# Editing a nanobody against ThiS

The target is the thiamine biosynthesis protein ThiS from Corynebacterium bovis.

Target sequence: MERMMICTDVNGEEHCVEPATTVAELVGGIVDSTRGIAVAVDGRVLPRDRWSETLGDLRPESVDILTVVQGG

Starting nanobody, numbered sequentially along the chain: QVQLQESGGGLVQPGGSLRLSCAASGRTDSLPYMGWFRQAPGKGREFVASINLRDGSTDYTDSVKGRFTISRDNAKNTMYLQMNNLKPEDTATYYCARGTALNDDGSYLLFSHWGQGTQVTVSS

Backbone model:
């Protein structure tokens, strides 16, 4: 009955959460607003309609939170 | 800026005791939780214990209940893990961590800041 957490690298730093934590919840715990950001899981963009997936199911090695930058 | 430094690890026989310390520098109201995790070779990082620095409430993984006690000294900005009746399966690198709750009642925690780890080896 060990309480295992899912630990993953987020923008270069280790973050650990409960397995039932969704991508949306993880990102919301890190950024003040999800407006204008994208999320990549293991180097591939995770579309927003998949942010309800859990860290326990995804088991990512890395998550990158990216700011969408508009060109000048 | 949050920095965490663990100490107190070592080699101990089964049934022995160790006390881990974690000195924190920097203070942030947004990170009121501290905790201990451990990781043995070939295994995932496992939650051991947490403490809410605001109200002193604690939580433990089942395998350490009754043997480990997490505590705090807010004046020294230090957290401790008293480990009694140590067993070979407690052998791991122990990490101090700092984090916050993702929900109002604190049942979902996020740990985002870490020390470098201290080794605990329980062997005869």
């Amino acid at each position: 009955m060990e309480r295992m957490m899912i630990c993953t690298d987020v923008n270069g730093e280790e973050h650990c959460v409960e397995p039932a934590t969704t991508v949306a919840e993880l990102v919301g715990g890190i950024v003040d607003s999800t407006r204008g950001i994208a999320v990549a899981v293991d180097g591939r963009v995770l579309p927003r309609d998949r942010w309800s997936e859990t860290l326990g199911d995804l088991r990512p090695e890395s998550v990158d939170i990216l700011t969408v930058v508009q060109g000048g | 800026q949050v920095q965490l430094q663990e100490s107190g690890g070592g080699l101990v026989q089964p049934g022995g005791s160790l006390r881990l310390s974690c000195a924190a520098s920097g203070r942030t109201d947004s990170l009121p939780y501290m905790g201990w995790f451990r990781q043995a070779p070939g295994k995932g990082r496992e939650f051991v214990a947490s403490i809410n620095l605001r109200d002193g409430s604690t939580d433990y993984t089942d395998s350490v209940k009754g043997r480990f006690t997490i505590s705090r000294d807010n004046a020294k900005n230090t957290m401790y893990l008293q480990m009694n009746n140590l067993k070979p399966e407690d052998t791991a690198t122990y990490y101090c961590a700092r984090g916050t709750a993702l929900n109002d009642d604190g049942s979902y925690l996020l740990f985002s800041h870490w020390g470098q780890g201290t080794q605990v080896t329980v062997s005869s």

All structures and outcomes here are computed rather than measured, with each edit judged by comparing predicted interfaces.

## 1. L110F

With L110F, the modelled interface deteriorates sharply. Leu110, in the binder's CDR3 loop, packs against the target's His15, Val17 and Gly29, whereas the phenylalanine variant has no reliable placement. A rigid ring may be too bulky for this patch.

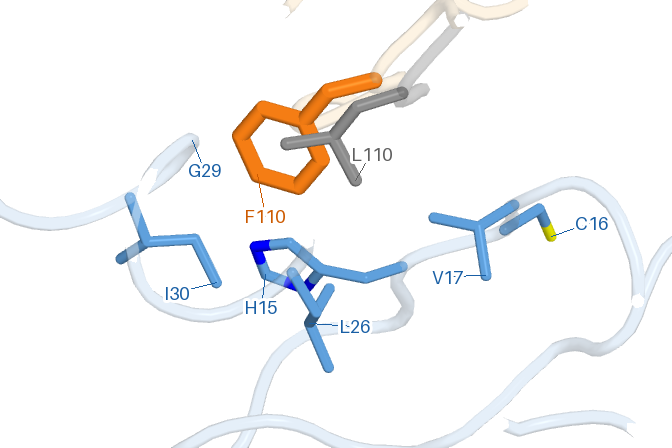
L110F overlaid on the earlier pose near His15, Val17 and Gly29, with the old side chain gray, the new one orange and target residues blue. Only one of the repeated predictions is pictured each time, with dashes for its possible hydrogen bonds; the text counts only contacts that most of the models share.

## 2. S112G

S112G ranks lower than the incumbent, the best design so far. Ser112, also in CDR3, rests against the target's His15. Glycine removes that side chain and loosens the backbone, and either change could explain why the predicted pose becomes uncertain.

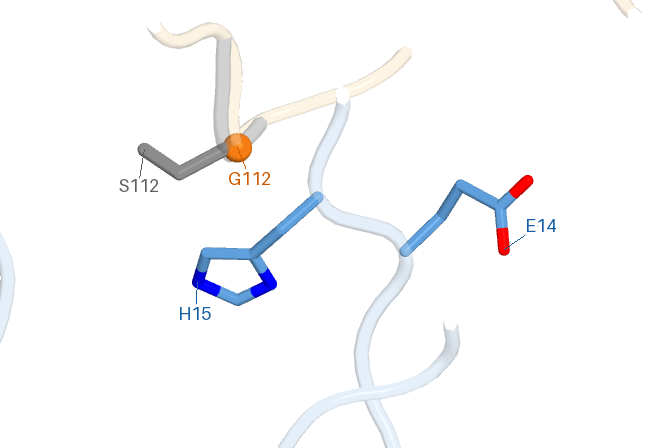
S112G overlaid on the earlier pose, beside the target's Glu14 and His15.

## 3. L110Y

The L110Y variant scores far below the incumbent. Leucine's fit against the target's His15, Val17 and Gly29 gives way to an unresolved binding arrangement. Tyrosine shares phenylalanine's ring, which strengthens the suspicion that aromatic bulk fits poorly here.

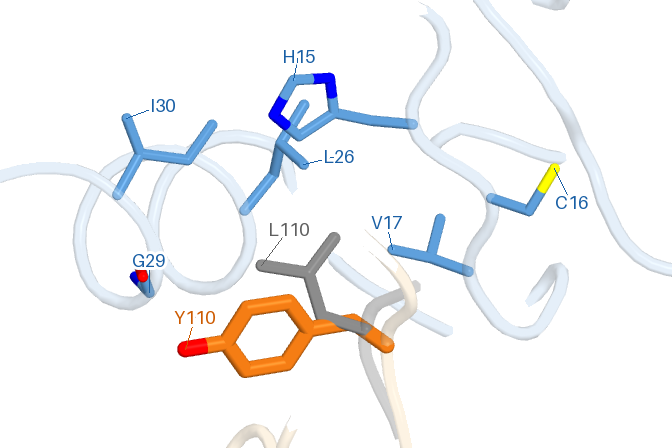
L110Y superposed on the earlier pose, near the target's His15, Val17 and Gly29.

## 4. F111M

F111M ranks much lower. In the incumbent, CDR3's Phe111 packs on the target's Met5 and forms a backbone-to-backbone hydrogen bond with its Cys16. Methionine is hydrophobic too, yet yields no dependable pose, so the ring's shape may help hold this backbone in place.

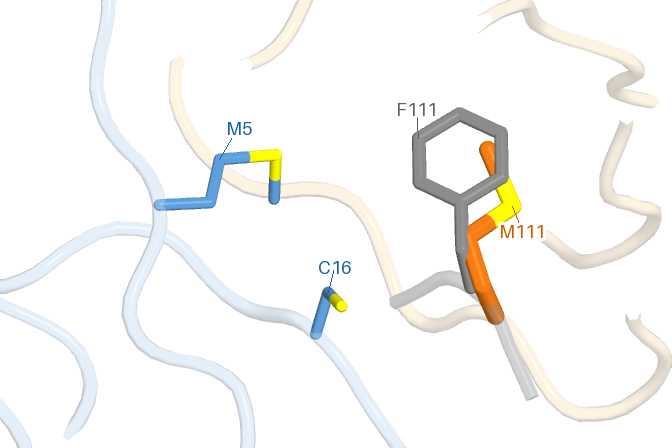
F111M overlaid on the earlier pose, with the target's Met5 and Cys16.

## 5. S112A

Under S112A, the modelled interface deteriorates. Serine touches the target's His15, but the alanine variant cannot be placed with confidence. Alanine lacks only the hydroxyl, which hints that this group matters, although no hydrogen bond from it is seen.

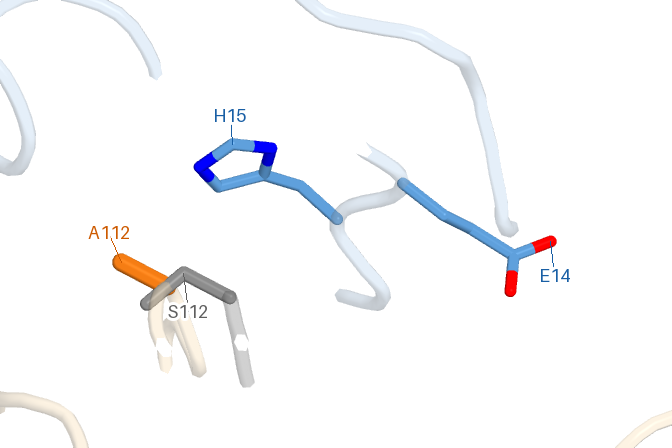
S112A beside the target's Glu14 and His15.

## 6. F111R

F111R scores well below the incumbent. Phenylalanine's contacts with the target's Met5 and Cys16 are replaced by no trustworthy arrangement. A long, charged side chain is probably a poor substitute for a ring beside these nonpolar residues.

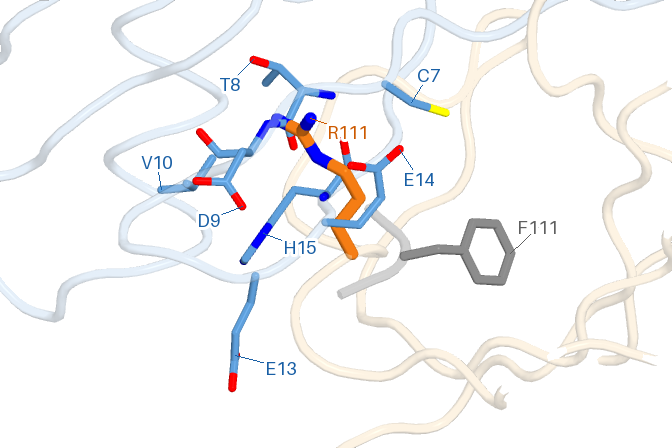
F111R laid onto the earlier pose, with target residues including Cys7, Glu14 and His15.

## 7. L109D

The modelled interface deteriorates greatly with L109D. Leu109 in CDR3 only grazes the target's Met5, Cys16, Val17 and Glu18, so there is little packing to lose. The aspartate variant's pose is uncertain, but repulsion from Glu18 is a plausible cause.

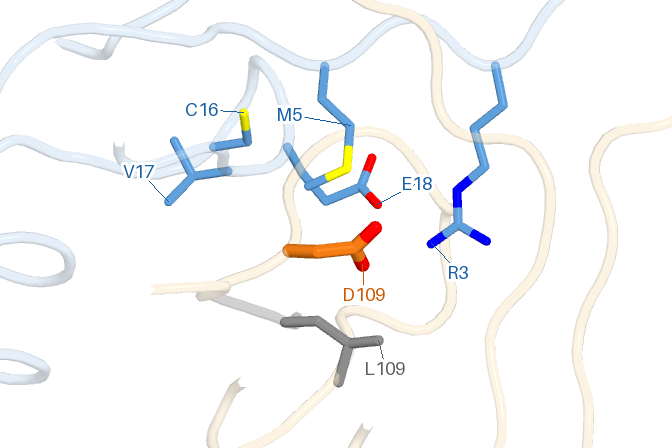
L109D overlaid on the earlier pose, near the target's Met5, Cys16, Val17 and Glu18.

## 8. Y108L

Y108L ranks far higher and becomes the incumbent. Tyr108 in CDR3 packs on the target's helical Glu25, while leucine lies against the target's Glu18, in a loop. Shedding the ring may let CDR3 settle more comfortably, though this exchange of contacts does not by itself explain so large a gain.

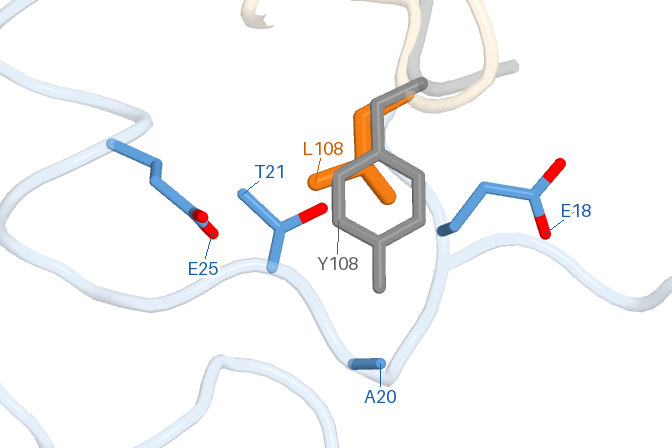
Y108L among the target's Glu18, Ala20, Thr21 and Glu25.

## 9. F111I

F111I scores far below the new incumbent. Phe111 still pairs its backbone with the target's Cys16, whereas isoleucine leaves the pose in doubt. As with methionine, hydrophobicity alone seems insufficient.

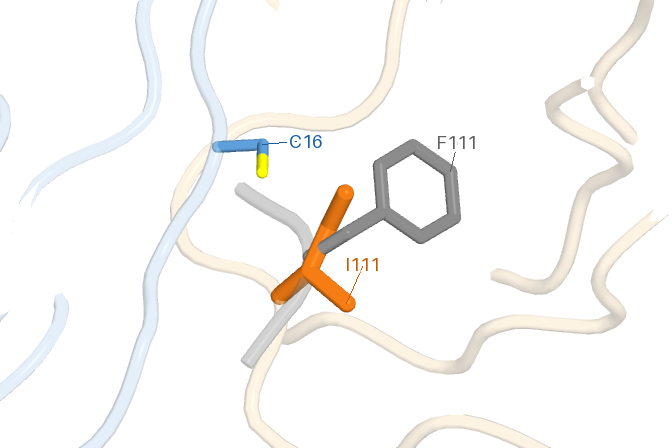
F111I next to the target's Cys16.

## 10. F111S

With F111S, the variant ranks much lower and has no convincing placement. Serine could in principle make the same backbone hydrogen bond to the target's Cys16. The result suggests that this bond relies on the phenylalanine ring to support the loop's shape.

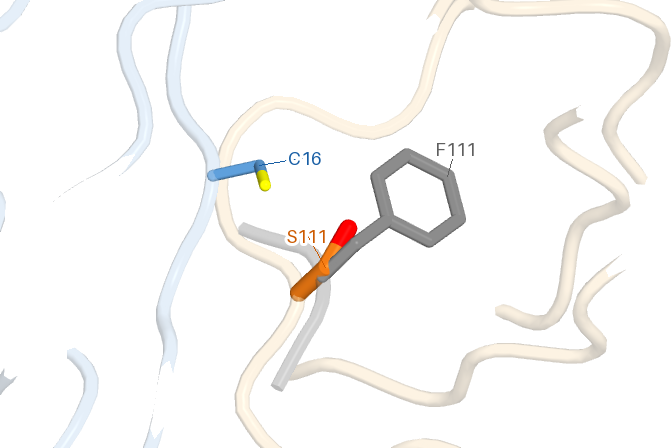
F111S next to the target's Cys16.

## 11. L110M

L110M scores below the incumbent. Methionine keeps leucine's contacts with the target's His15 and Val17 and also reaches its Leu26 and Ile30. Elsewhere, however, the binder's framework Trp114 stops packing on the target's Glu14. The longer chain may shift the binder, showing how local gains can carry a cost further away.

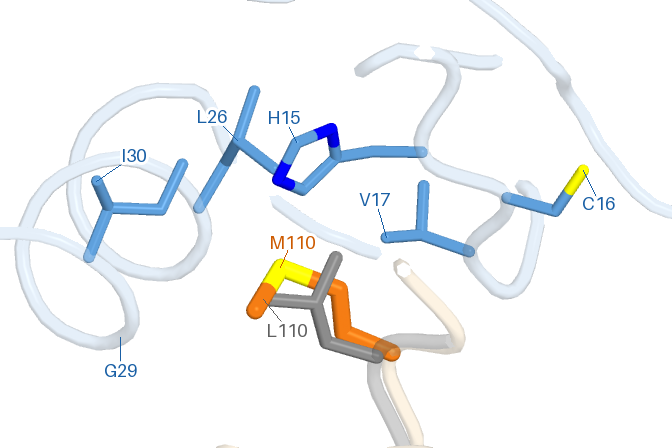
L110M with the target's His15, Val17, Leu26 and Ile30.

## 12. L109D

Made now alongside Leu108, L109D ranks far lower. Leucine's light touch on the target's Cys16, Val17 and Glu18 again gives way to an unreliable pose. A penalty in both backgrounds is consistent with a negative charge being unwelcome near Glu18.

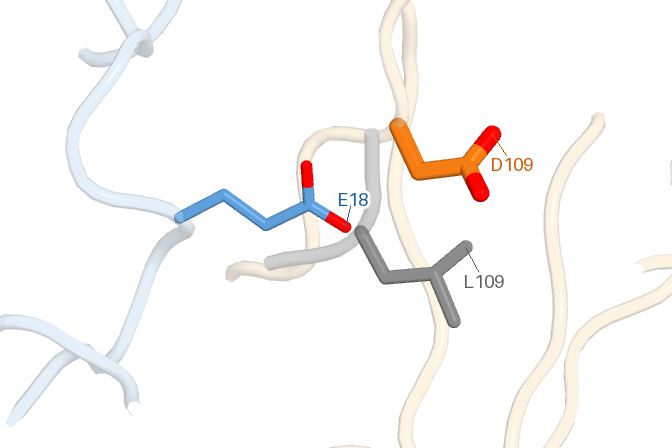
L109D beside the target's Glu18.

## 13. S112G

When S112G is applied to the Leu108 incumbent, the modelled interface deteriorates steeply. Serine's contact with the target's His15 is once more replaced by an uncertain arrangement. The gain at binder position 108 apparently cannot make up for the missing side chain.

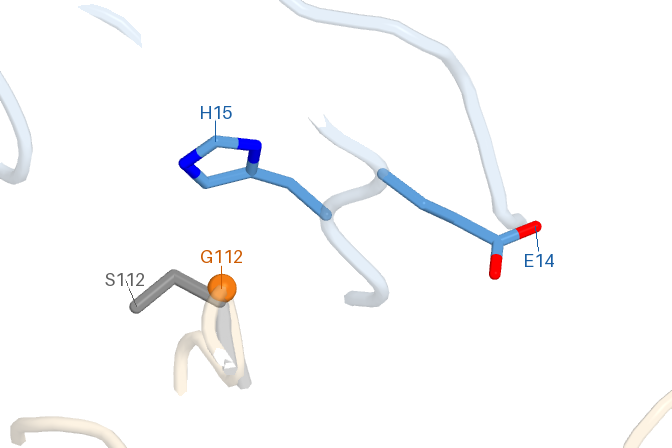
S112G with the target's Glu14 and His15.

## 14. L109N

With L109N, the modelled interface improves, and the edit is carried forward. Where leucine merely brushes the target's Cys16, Val17 and Glu18, Asn109 hydrogen-bonds to Glu18 through its own backbone. The side chain may therefore help indirectly, by favoring a suitable loop conformation. Asparagine is about the size of aspartate but neutral, which points to charge as aspartate's problem.

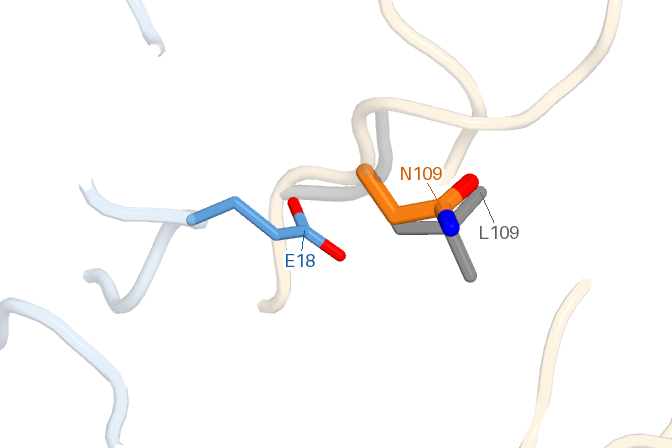
L109N beside the target's Glu18.

## 15. S112F

S112F ranks far lower than the incumbent. Phenylalanine packs on the target's His15, just as serine does, so the contacts do not explain the drop. The position may simply have little room for a ring.

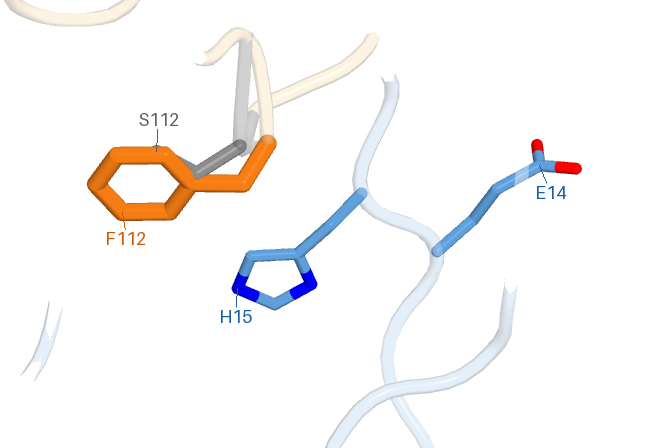
S112F with the target's Glu14 and His15.

## 16. L108R

L108R scores above the incumbent and takes its place. By this stage, Leu108 only skims the target's Glu18, Ala20, Thr21 and Glu25. Arginine packs on Thr21 and forms a salt bridge with Glu25. Its long, flexible chain and positive tip seem well matched to this acidic patch.

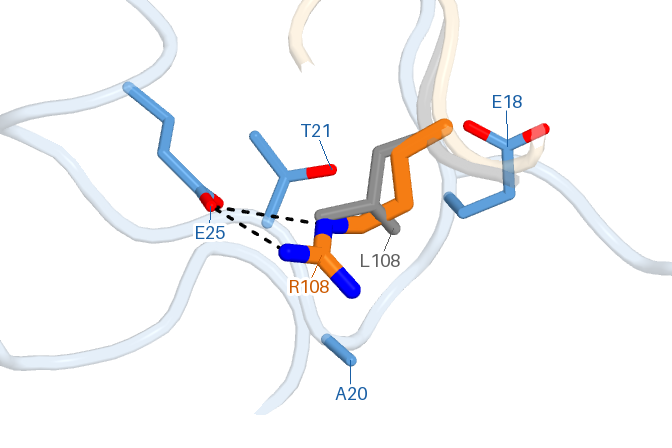
L108R among the target's Glu18, Ala20, Thr21 and Glu25.

## 17. S112D

S112D makes the modelled interface deteriorate markedly. Aspartate retains serine's contact with the target's His15, but the binder's Leu110 loses its packing on the target's Gly29. The carboxylate may be repelled by the target's nearby Glu14, nudging CDR3 out of position.

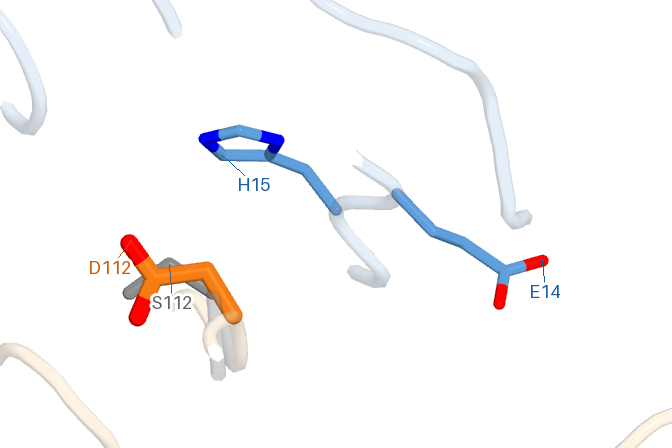
S112D with the target's Glu14 and His15.

## What the predictions favor

The best design comes from variant 16. It carries Y108R, reached by way of leucine, together with L109N. It ranks far higher than the starting nanobody, and its interface is predicted with confidence.

Final sequence: QVQLQESGGGLVQPGGSLRLSCAASGRTDSLPYMGWFRQAPGKGREFVASINLRDGSTDYTDSVKGRFTISRDNAKNTMYLQMNNLKPEDTATYYCARGTALNDDGSRNLFSHWGQGTQVTVSS

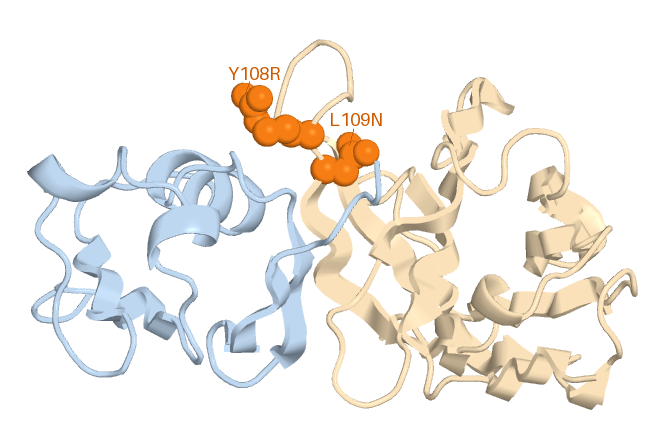
The final complex, with the target pale blue, the binder pale orange and the side chains that differ from the start as orange spheres.

The binder's framework supplies much of the modelled interface. Its Arg45 and Phe47 make backbone hydrogen bonds with the target's Met5 and Arg3 respectively, and Arg45 also forms a salt bridge with the target's Glu14. The binder's Trp114 packs on the target's Glu14 and Cys16, while Asp59 in CDR2 pairs with the target's Arg3. None of these binder positions is edited, so their preferences remain untested.

In CDR3, the predictions favor a long, positive side chain at 108, reaching the target's Glu25, and neutral asparagine at 109, beside its Glu18. They favor leucine at 110, against the target's His15, Val17, Gly29 and Ile30. Position 111 does best with phenylalanine, its backbone bonded to the target's Cys16, and position 112 with small, polar serine against the target's His15.

The changes to avoid are negative charge at binder positions 109 and 112, aromatic rings at 110 and 112, and loss of the ring at 111. Methionine at 110 and trimming 112 to alanine or glycine are also disfavored. Overall, the predictions favor preserving Leu110, Phe111 and Ser112 while tuning positions 108 and 109 to the target's acidic surface.